Researcher: The target is the MSMEG_0570 family nitrogen starvation response protein from Gammaproteobacteria: MPALNFKVRWPDGSIDVCYSPSTVLHEYLKETQCYSVSEFLTRARSALNEASARVERKYGYQCSSAMDQLGRINMKAAKFNQDDDGRVEIISITP

The starting antibody Fv, with heavy and light chains each numbered sequentially, is: VH: QVQLRESGPGLVKPSQTLSLTCTVSGDSVSSSDNYWNWIRQRPGRGLEWIGYIFSSGRTNYNPSLRSRIAISLETAKNQLSLRLSSVSAADTAIYYCARDDELRGGGTYYATILFWGQGTLVTVSS VL: DIQMTQSPSSLSASVGDRVTITCRASHNIRNTLNWYQQKPGKAPKLLIYAASNLHSGVPSRFSGSGSRTDFTLTISSLQPEDFAAYYCQQQYNGRITFGQGTRLEIK

The two are predicted to dock like this:
């Protein structure tokens, strides 16, 4: 099952390279698109939960990499929950 | 090591379009994950960000100048360009091109403007 | 848009002095503030990024601190080569703003 990296730029300019164990990420996030922090979190959560479910169906165990990545995204996004104008930019999505 | 060099006319007449080129060596302008900036410095003034173009071609401009700016990549020549329309004396400045690098800090990375050209003076005068 | 206010606008100090330059953001920019040095006739040079990270090759007498809206650049023991202009810079939501600059003169 092909994995993807998605590089994002947070409102404060910090850059994280995030991991998805499934190409299903493309159904939720678009390269070069900007999202509000809350919309990014909603889309990333959906994508990583589905990616984890696909790994679990195929291999019979929960994908800790997807859940760890979602946890890091949640923690980072929480730093901006008071910022209605904050934008997250999807820099690139690469295999 | 990446190097940047600005070029263009030193003198532009009011109401014309200022056109500048930044020639890049040691890296490709179309390589992923780089922000290519234009920044200017008016005489006796501080630095003013004009805008950037990302390696994919997406742009972001200073809102105060946005209606007059066009930044583009010329990948065949490994260059980026700035066009600033309807210039006036207020646009007289040293113009810099600059590229970011991803610098590590606190368990993450920051796209930080690091590599600058030497700058080129453009004078707007009748 | 986020405005960056530097203080002081100019400063005279002696070699060996401790120098402090401040930068205030109009909005919370967390810790993503950079400091640049610009000598006459030269392009700016990065000193500090993300509030407190010293860029490679920059002397350890330079340091940065602060978060959210209030930031400080400190030179612990001023040297003759530190005569320059200093700029803070933020990049919240991908839009870049520089402070108006601080000109540091050596007495």
């Amino acid at each position: 099952m092909p994995a993807l990296n998605f590089k994002v730029r947070w409102p404060d300019g910090s850059i994280d390279v995030c991991y998805s164990p499934s190409t299903v990420l493309h159904e939720y996030l678009k390269e070069t698109q900007c999202y509000s922090v809350s919309e990014f979190l909603t889309r990333a959560r959906s994508a990583l939960n589905e990616a984890s479910a696909r790994v679990e169906r195929k291999y019979g165990y929960q994908c800790s990499s997807a859940m760890d990545q979602l946890g890091r995204i949640n923690m980072k996004a929480a730093k901006f929950n008071q910022d209605d104008d904050g934008r997250v930019e999807i820099i690139s999505i690469t295999p | 090591q990446v190097q940047l060099r600005e070029s263009g006319p030193g003198l532009v007449k009011p109401s014309q379009t200022l056109s500048l080129t930044c020639t890049v060596s040691g890296d490709s302008v179309s390589s992923s994950d780089n922000y290519w900036n234009w920044i200017r410095q008016r005489p006796g003034r501080g630095l003013e960000w004009i805008g950037y173009i990302f390696s994919s071609g997406r742009t972001n401009y200073n809102p105060s100048l946005r209606s007059r700016i066009a930044i583009s990549l010329e990948t065949a020549k490994n260059q980026l360009s700035l066009r600033l329309s309807s210039v006036s004396a207020a646009d007289t400045a040293i113009y810099y091109c600059a590229r970011d690098d991803e610098l590590r800090g606190g368990g993450t990375y920051y796209a930080t403007i690091l590599f600058w050209g030497q700058g080129t003076l453009v004078t707007v005068s009748s | 848009d986020i405005q960056m206010t530097q203080s002081p606008s100019s400063l005279s100090a002696s070699v060996g002095d401790r120098v402090t330059i401040t930068c205030r953001a109009s909005h919370n920019i967390r810790n993503t503030l950079n400091w640049y040095q610009q000598k006459p006739g030269k392009a700016p040079k990065l000193l500090i990024y993300a509030a407190s990270n010293l860029h490679s090759g920059v002397p350890s007498r330079f340091s940065g601190s602060g978060s959210r809206t209030d930031f400080t650049l400190t030179i612990s023991s001023l040297q003759p080569e530190d005569f320059a202009a200093y700029y803070c810079q933020q990049q919240y939501n991908g839009r870049i703003t520089f402070g108006q600059g601080t000109r540091l003169e050596i007495k």

Modeller: All structures and binding effects here are computed predictions that only experiments could confirm.

Researcher: What happens with glutamate in place of heavy Tyr35, which hydrogen-bonds to target Glu89?

Modeller: The variant is predicted to bind far more weakly, so the parent sequence stays. No reliable pose emerges, but repulsion between the two glutamates is a plausible cause.

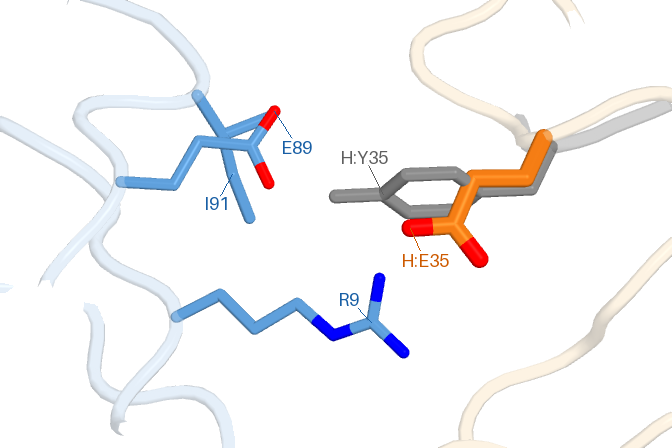
Glutamate (orange) in place of heavy Tyr35 (gray) is overlaid on the parent's pose, with target Arg9, Glu89 and Ile91 in blue. The close-ups each come from a single predicted structure, whose polar contacts are dashed; some don't hold up in repeat predictions, and the text doesn't count them.

Researcher: And valine in place of heavy Glu102?

Modeller: That glutamate forms a salt bridge with target Lys7 and rests against Ile15. The substitution is predicted to be severely damaging and is dropped. The pose is uncertain, though valine cannot pair with lysine's charge, which probably matters.

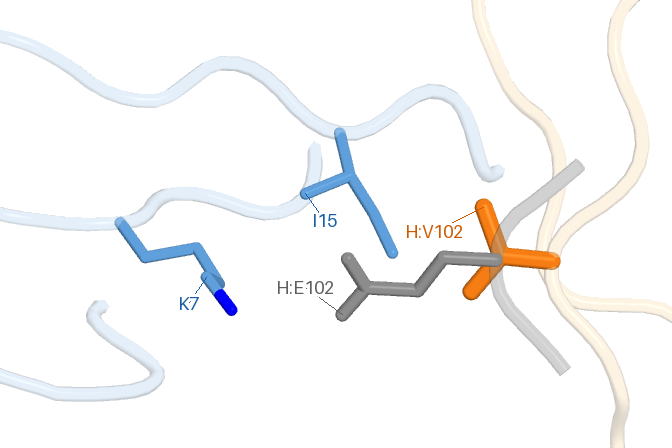
Valine in place of heavy Glu102, with target Lys7 and Ile15.

Researcher: What about alanine in place of heavy Thr108?

Modeller: The threonine touches target Ser14 and hydrogen-bonds to Asp16 and the Ile15 backbone. Alanine is inferior by the score, so threonine stays. Without a dependable structure, I can only infer that the hydroxyl's bonds are missed.

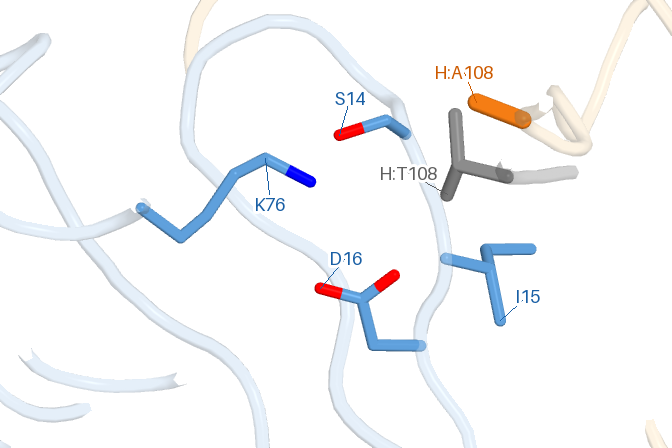
Alanine in place of heavy Thr108, with target Ser14, Ile15 and Asp16.

Researcher: Suppose there is asparagine in place of heavy Tyr35 and glutamate in place of light Gln91.

Modeller: The tyrosine bonds to target Glu89, while the glutamine grazes target Arg9, Pro11 and Gly13. The pair is predicted to be tolerated, with no clear gain, and is not adopted. Both new residues brush Arg9, and the glutamate also skims target Pro11 through Gly13. An acid near Arg9 might offset the lost bond, but the effects cannot be separated.

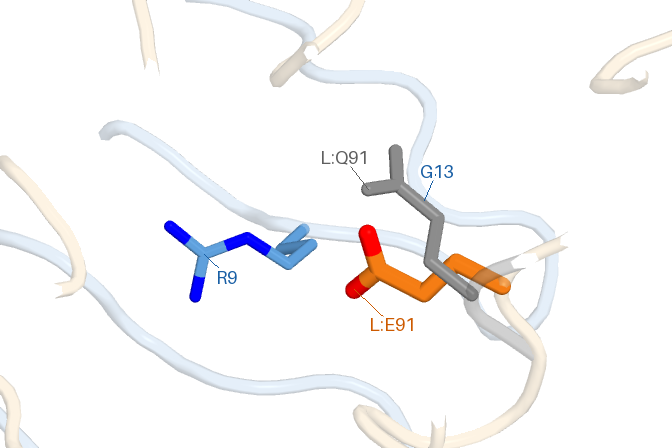
Glutamate in place of light Gln91, with target Arg9 and Gly13.

Researcher: How about tryptophan in place of heavy Tyr110, with phenylalanine in place of light Gly94?

Modeller: The tyrosine lies against target Ser14, and the glycine hardly reaches target Arg9. This variant is predicted to bind more tightly and becomes the parent sequence. Tryptophan covers target Asp12, Gly13 and Ser14, and phenylalanine meets target Arg9, Arg87 and Glu89. Heavy Ala111 gains contact with Arg9 and a backbone bond to Gly13, while light Arg30 leaves Asp12. The added ring surface probably helps, though neither substitution can take the credit alone.

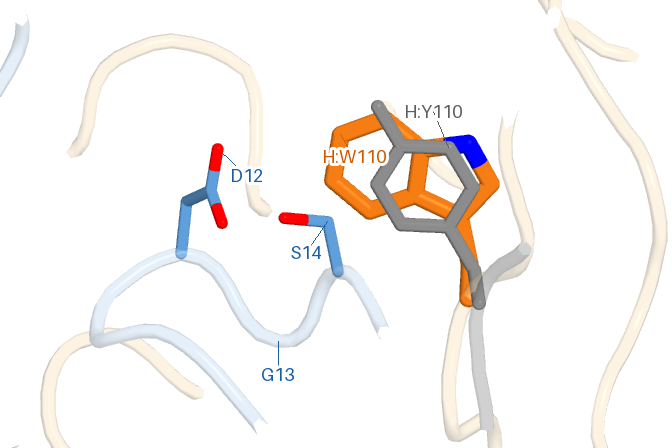
Tryptophan in place of heavy Tyr110, with target Asp12, Gly13 and Ser14.

Researcher: From there, what of phenylalanine in place of heavy Tyr109 and tryptophan in place of light Phe94?

Modeller: Tyr109 shares a backbone hydrogen bond with target Ile15, and Phe94 has the contacts just described. Predicted binding is weaker, so neither is kept. The backbone bond survives, the tryptophan adds contact with target Trp10 and a hydrogen bond to Glu89, and heavy Thr108 meets target Ser14. These contacts do not explain the decline.

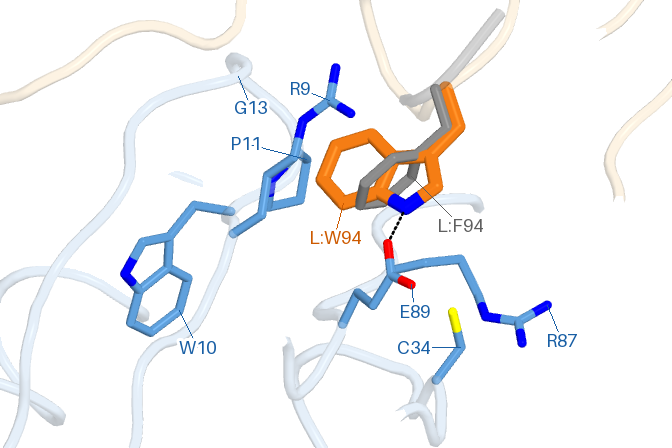
Tryptophan in place of light Phe94, with target Arg9, Trp10, Arg87 and Glu89.

Researcher: And leucine in place of heavy Tyr35, with glutamate in place of heavy Tyr109?

Modeller: In this parent, Tyr35 lies against target Arg9 and Glu89 and bonds to the latter, while Tyr109 pairs with the target Ile15 backbone. The combination is predicted to be damaging and is set aside. Glutamate preserves the backbone bond, but leucine only grazes Arg9. Losing Tyr35's contacts may be the cost, even though heavy Tyr52 gains bonds to Arg9 and Glu89 and heavy Arg58 reaches target Thr32.

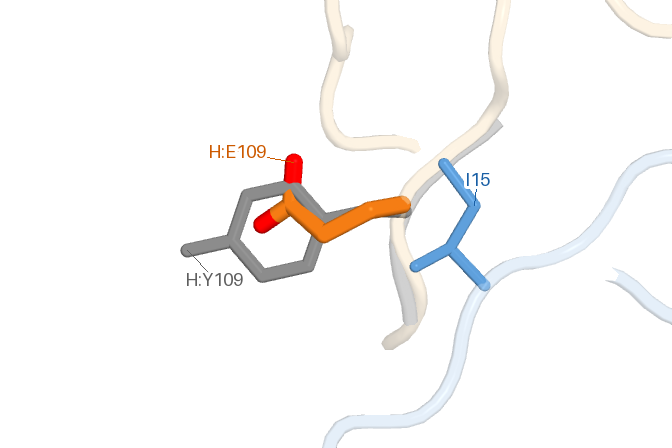
Glutamate in place of heavy Tyr109, with target Ile15.

Researcher: What comes of lysine in place of heavy Tyr35 and glycine in place of heavy Arg58?

Modeller: Both old residues engage target Glu89, the arginine through a salt bridge, and it also touches target Cys34. By the score the variant is inferior, and the parent stands. Its placement is unresolved, but lysine presumably cannot make up for removing both partners of Glu89.

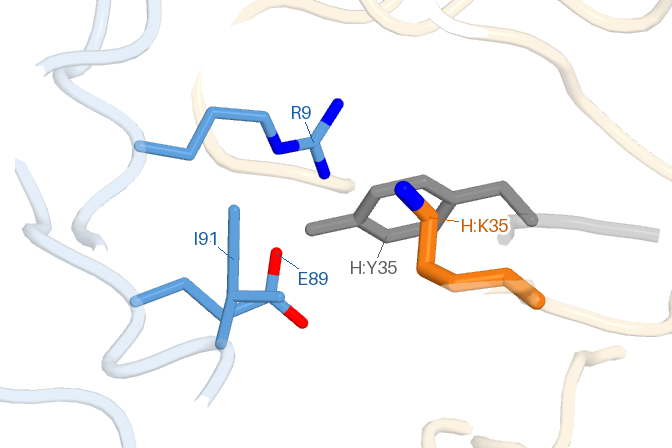
Lysine in place of heavy Tyr35, with target Arg9, Glu89 and Ile91.

Researcher: Consider arginine in place of heavy Tyr35 and lysine in place of light Asn93.

Modeller: The tyrosine sits on target Arg9 and Glu89. The asparagine makes a backbone-to-backbone bond with target Pro11, bonds to the backbones of Asp85 and Arg87, and touches Gly86. Much weaker binding is predicted, and both substitutions are discarded. There is no trustworthy pose, but either long, positive side chain could be unwelcome near the target's arginines.

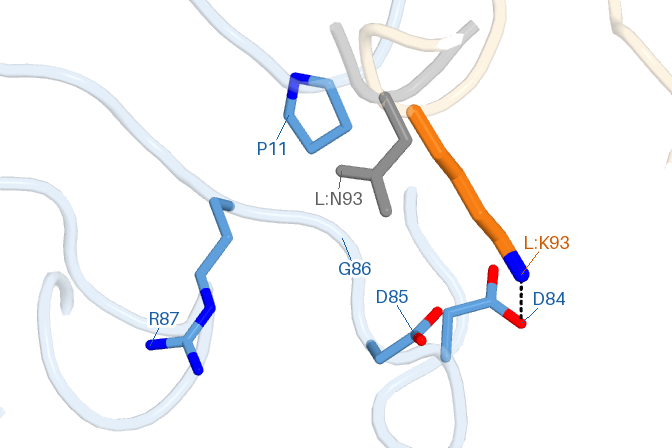
Lysine in place of light Asn93, with target Pro11, Asp85, Gly86 and Arg87.

Researcher: What about just threonine in place of light Asn93, against that same target backbone?

Modeller: It is far inferior by the score, so asparagine remains. No pose is convincing. The shorter, branched threonine likely cannot reproduce the amide's hydrogen bonds.

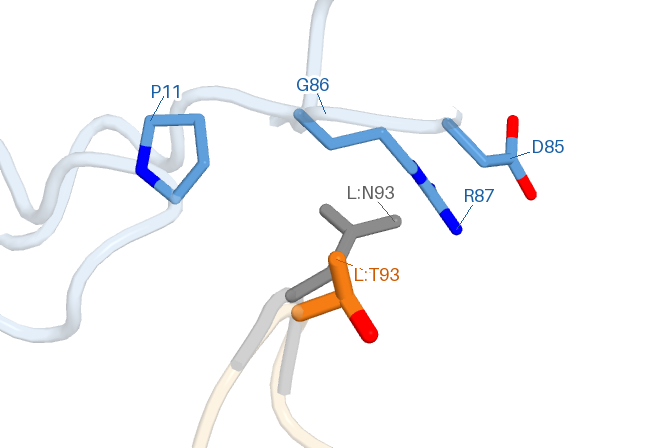
Threonine in place of light Asn93, with target Pro11, Asp85, Gly86 and Arg87.

Researcher: And phenylalanine in place of heavy Tyr35, with tyrosine in place of heavy Ala111?

Modeller: Tyr35 bonds to target Glu89, and the alanine nestles against target Arg9 and Ile15 with a backbone bond to Gly13. The variant is predicted to bind more weakly and is not retained. Its geometry is uncertain, and the missing hydroxyl, crowding at heavy position 111, or both could be responsible.

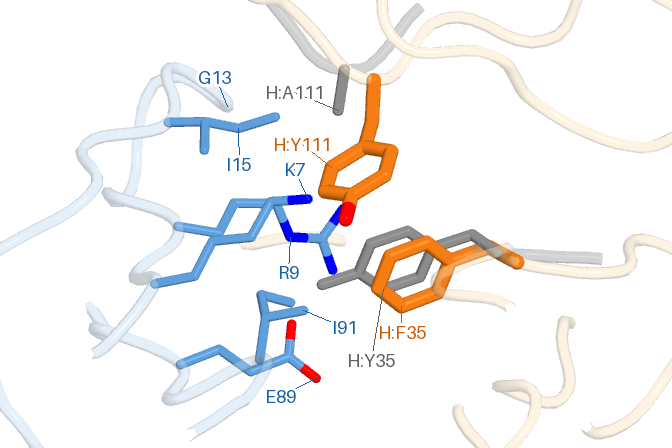
Tyrosine in place of heavy Ala111 and phenylalanine in place of heavy Tyr35, with target Arg9, Gly13, Ile15 and Glu89.

Researcher: How does glutamine fare in place of heavy Tyr109, the backbone partner of target Ile15?

Modeller: It is about level by the score, leaving the parent unchanged. The backbone bond persists, suggesting that the ring contributes little here.

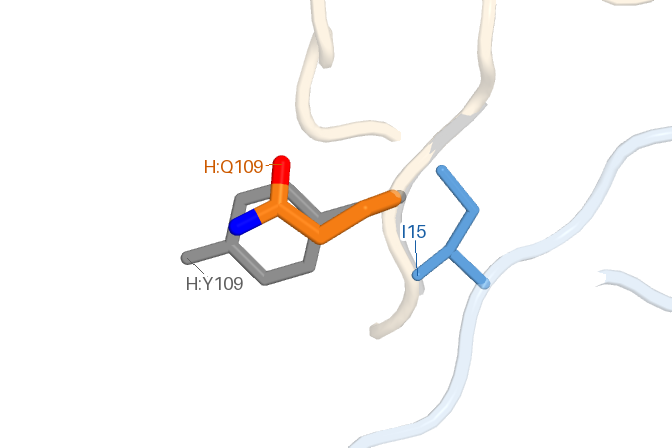
Glutamine in place of heavy Tyr109, with target Ile15.

Researcher: What about lysine in place of light Arg30 and serine in place of light Thr32?

Modeller: The arginine touches target Phe80 and bonds to the Lys79 backbone, and the threonine contacts target Asp12. This pair is predicted to bind far more tightly and joins the parent sequence. Lysine still meets Phe80 without the Lys79 bond, and serine still meets Asp12. The contacts explain neither the large gain nor which substitution supplies it.

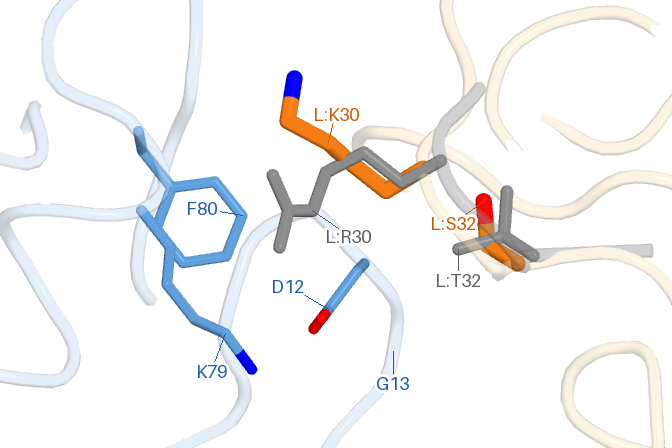
Lysine in place of light Arg30 and serine in place of light Thr32, with target Asp12, Lys79 and Phe80.

Researcher: And glutamate in place of heavy Asp100, which has no consistent target contact?

Modeller: That is predicted to be advantageous and is carried forward. Glutamate forms a salt bridge with target Arg9, probably because its extra methylene brings the charge within reach. Heavy Tyr35 and Phe54 also gain packing against target Glu89 and Thr32, respectively.

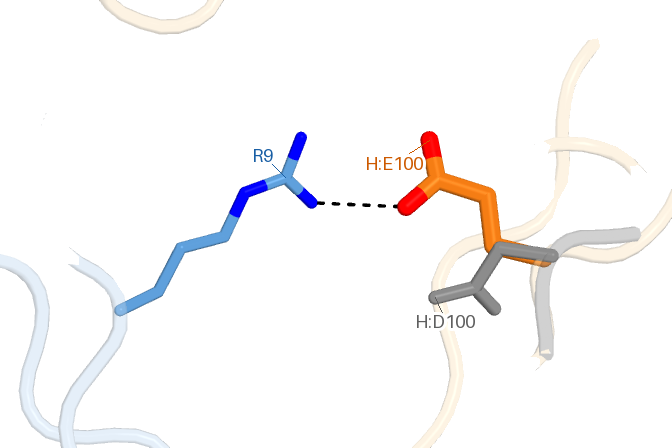
Glutamate in place of heavy Asp100, with target Arg9.

Researcher: What does phenylalanine in place of heavy Tyr35 do by itself?

Modeller: The tyrosine still lies on target Arg9 and Glu89 and bonds to Glu89. The prediction is for much weaker binding, so tyrosine stays. Phenylalanine keeps that packing and adds target Ile91, but loses the hydrogen bond. Heavy Asp33 and Tyr52 and light Phe94 gain contacts, while heavy Trp110 and Ala111 lose packing on target Gly13 and Arg9. The hydroxyl appears important in this parent, although the earlier asparagine pairing suggests that its loss can sometimes be offset.

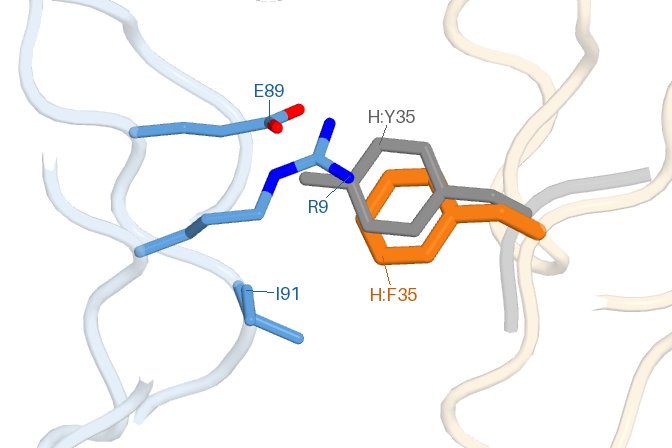
Phenylalanine in place of heavy Tyr35, with target Arg9, Glu89 and Ile91.

Researcher: Which design is best overall?

Modeller: The one carrying heavy Glu100 and Trp110 with light Lys30, Ser32 and Phe94 is predicted to bind far more tightly than the start. In its confidently modelled interface, light Lys30 touches target Asp12 and forms a salt bridge with Asp83. Its sequence is: VH: QVQLRESGPGLVKPSQTLSLTCTVSGDSVSSSDNYWNWIRQRPGRGLEWIGYIFSSGRTNYNPSLRSRIAISLETAKNQLSLRLSSVSAADTAIYYCAREDELRGGGTYWATILFWGQGTLVTVSS VL: DIQMTQSPSSLSASVGDRVTITCRASHNIKNSLNWYQQKPGKAPKLLIYAASNLHSGVPSRFSGSGSRTDFTLTISSLQPEDFAAYYCQQQYNFRITFGQGTRLEIK

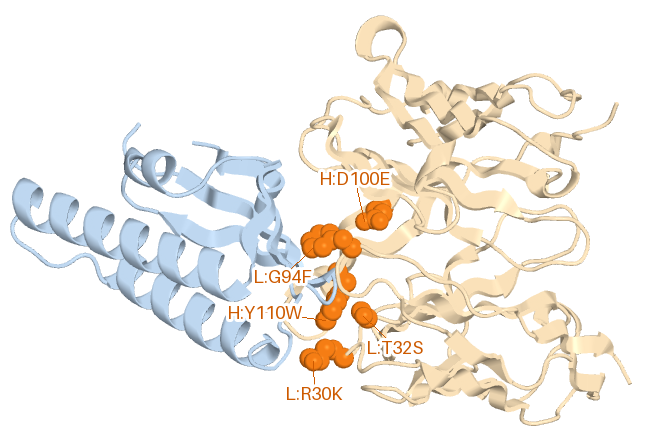
The whole complex shows the target in pale blue, the binder in pale orange and the substituted side chains as orange spheres.

Researcher: What does this target want from a binder?

Modeller: The predictions favor glutamates at heavy 100 and 102 to reach target Arg9 and Lys7, with heavy Tyr35 and Arg58 holding target Glu89. They favor hydrogen-bonding side chains against exposed target backbone, namely light Asn93 and heavy Thr108. Aromatic packing from heavy Trp110 with light Phe94 is preferred, as is light Lys30 with Ser32, though each is supported only as a pair. Heavy 109 works through its backbone and accepts glutamine.

They argue against an acid or phenylalanine at heavy 35, and against removing the charge at heavy 102, the hydroxyl at heavy 108 or the amide at light 93. Tyrosine at heavy 111 and tryptophan at light 94 also look unpromising, though only paired substitutions point that way.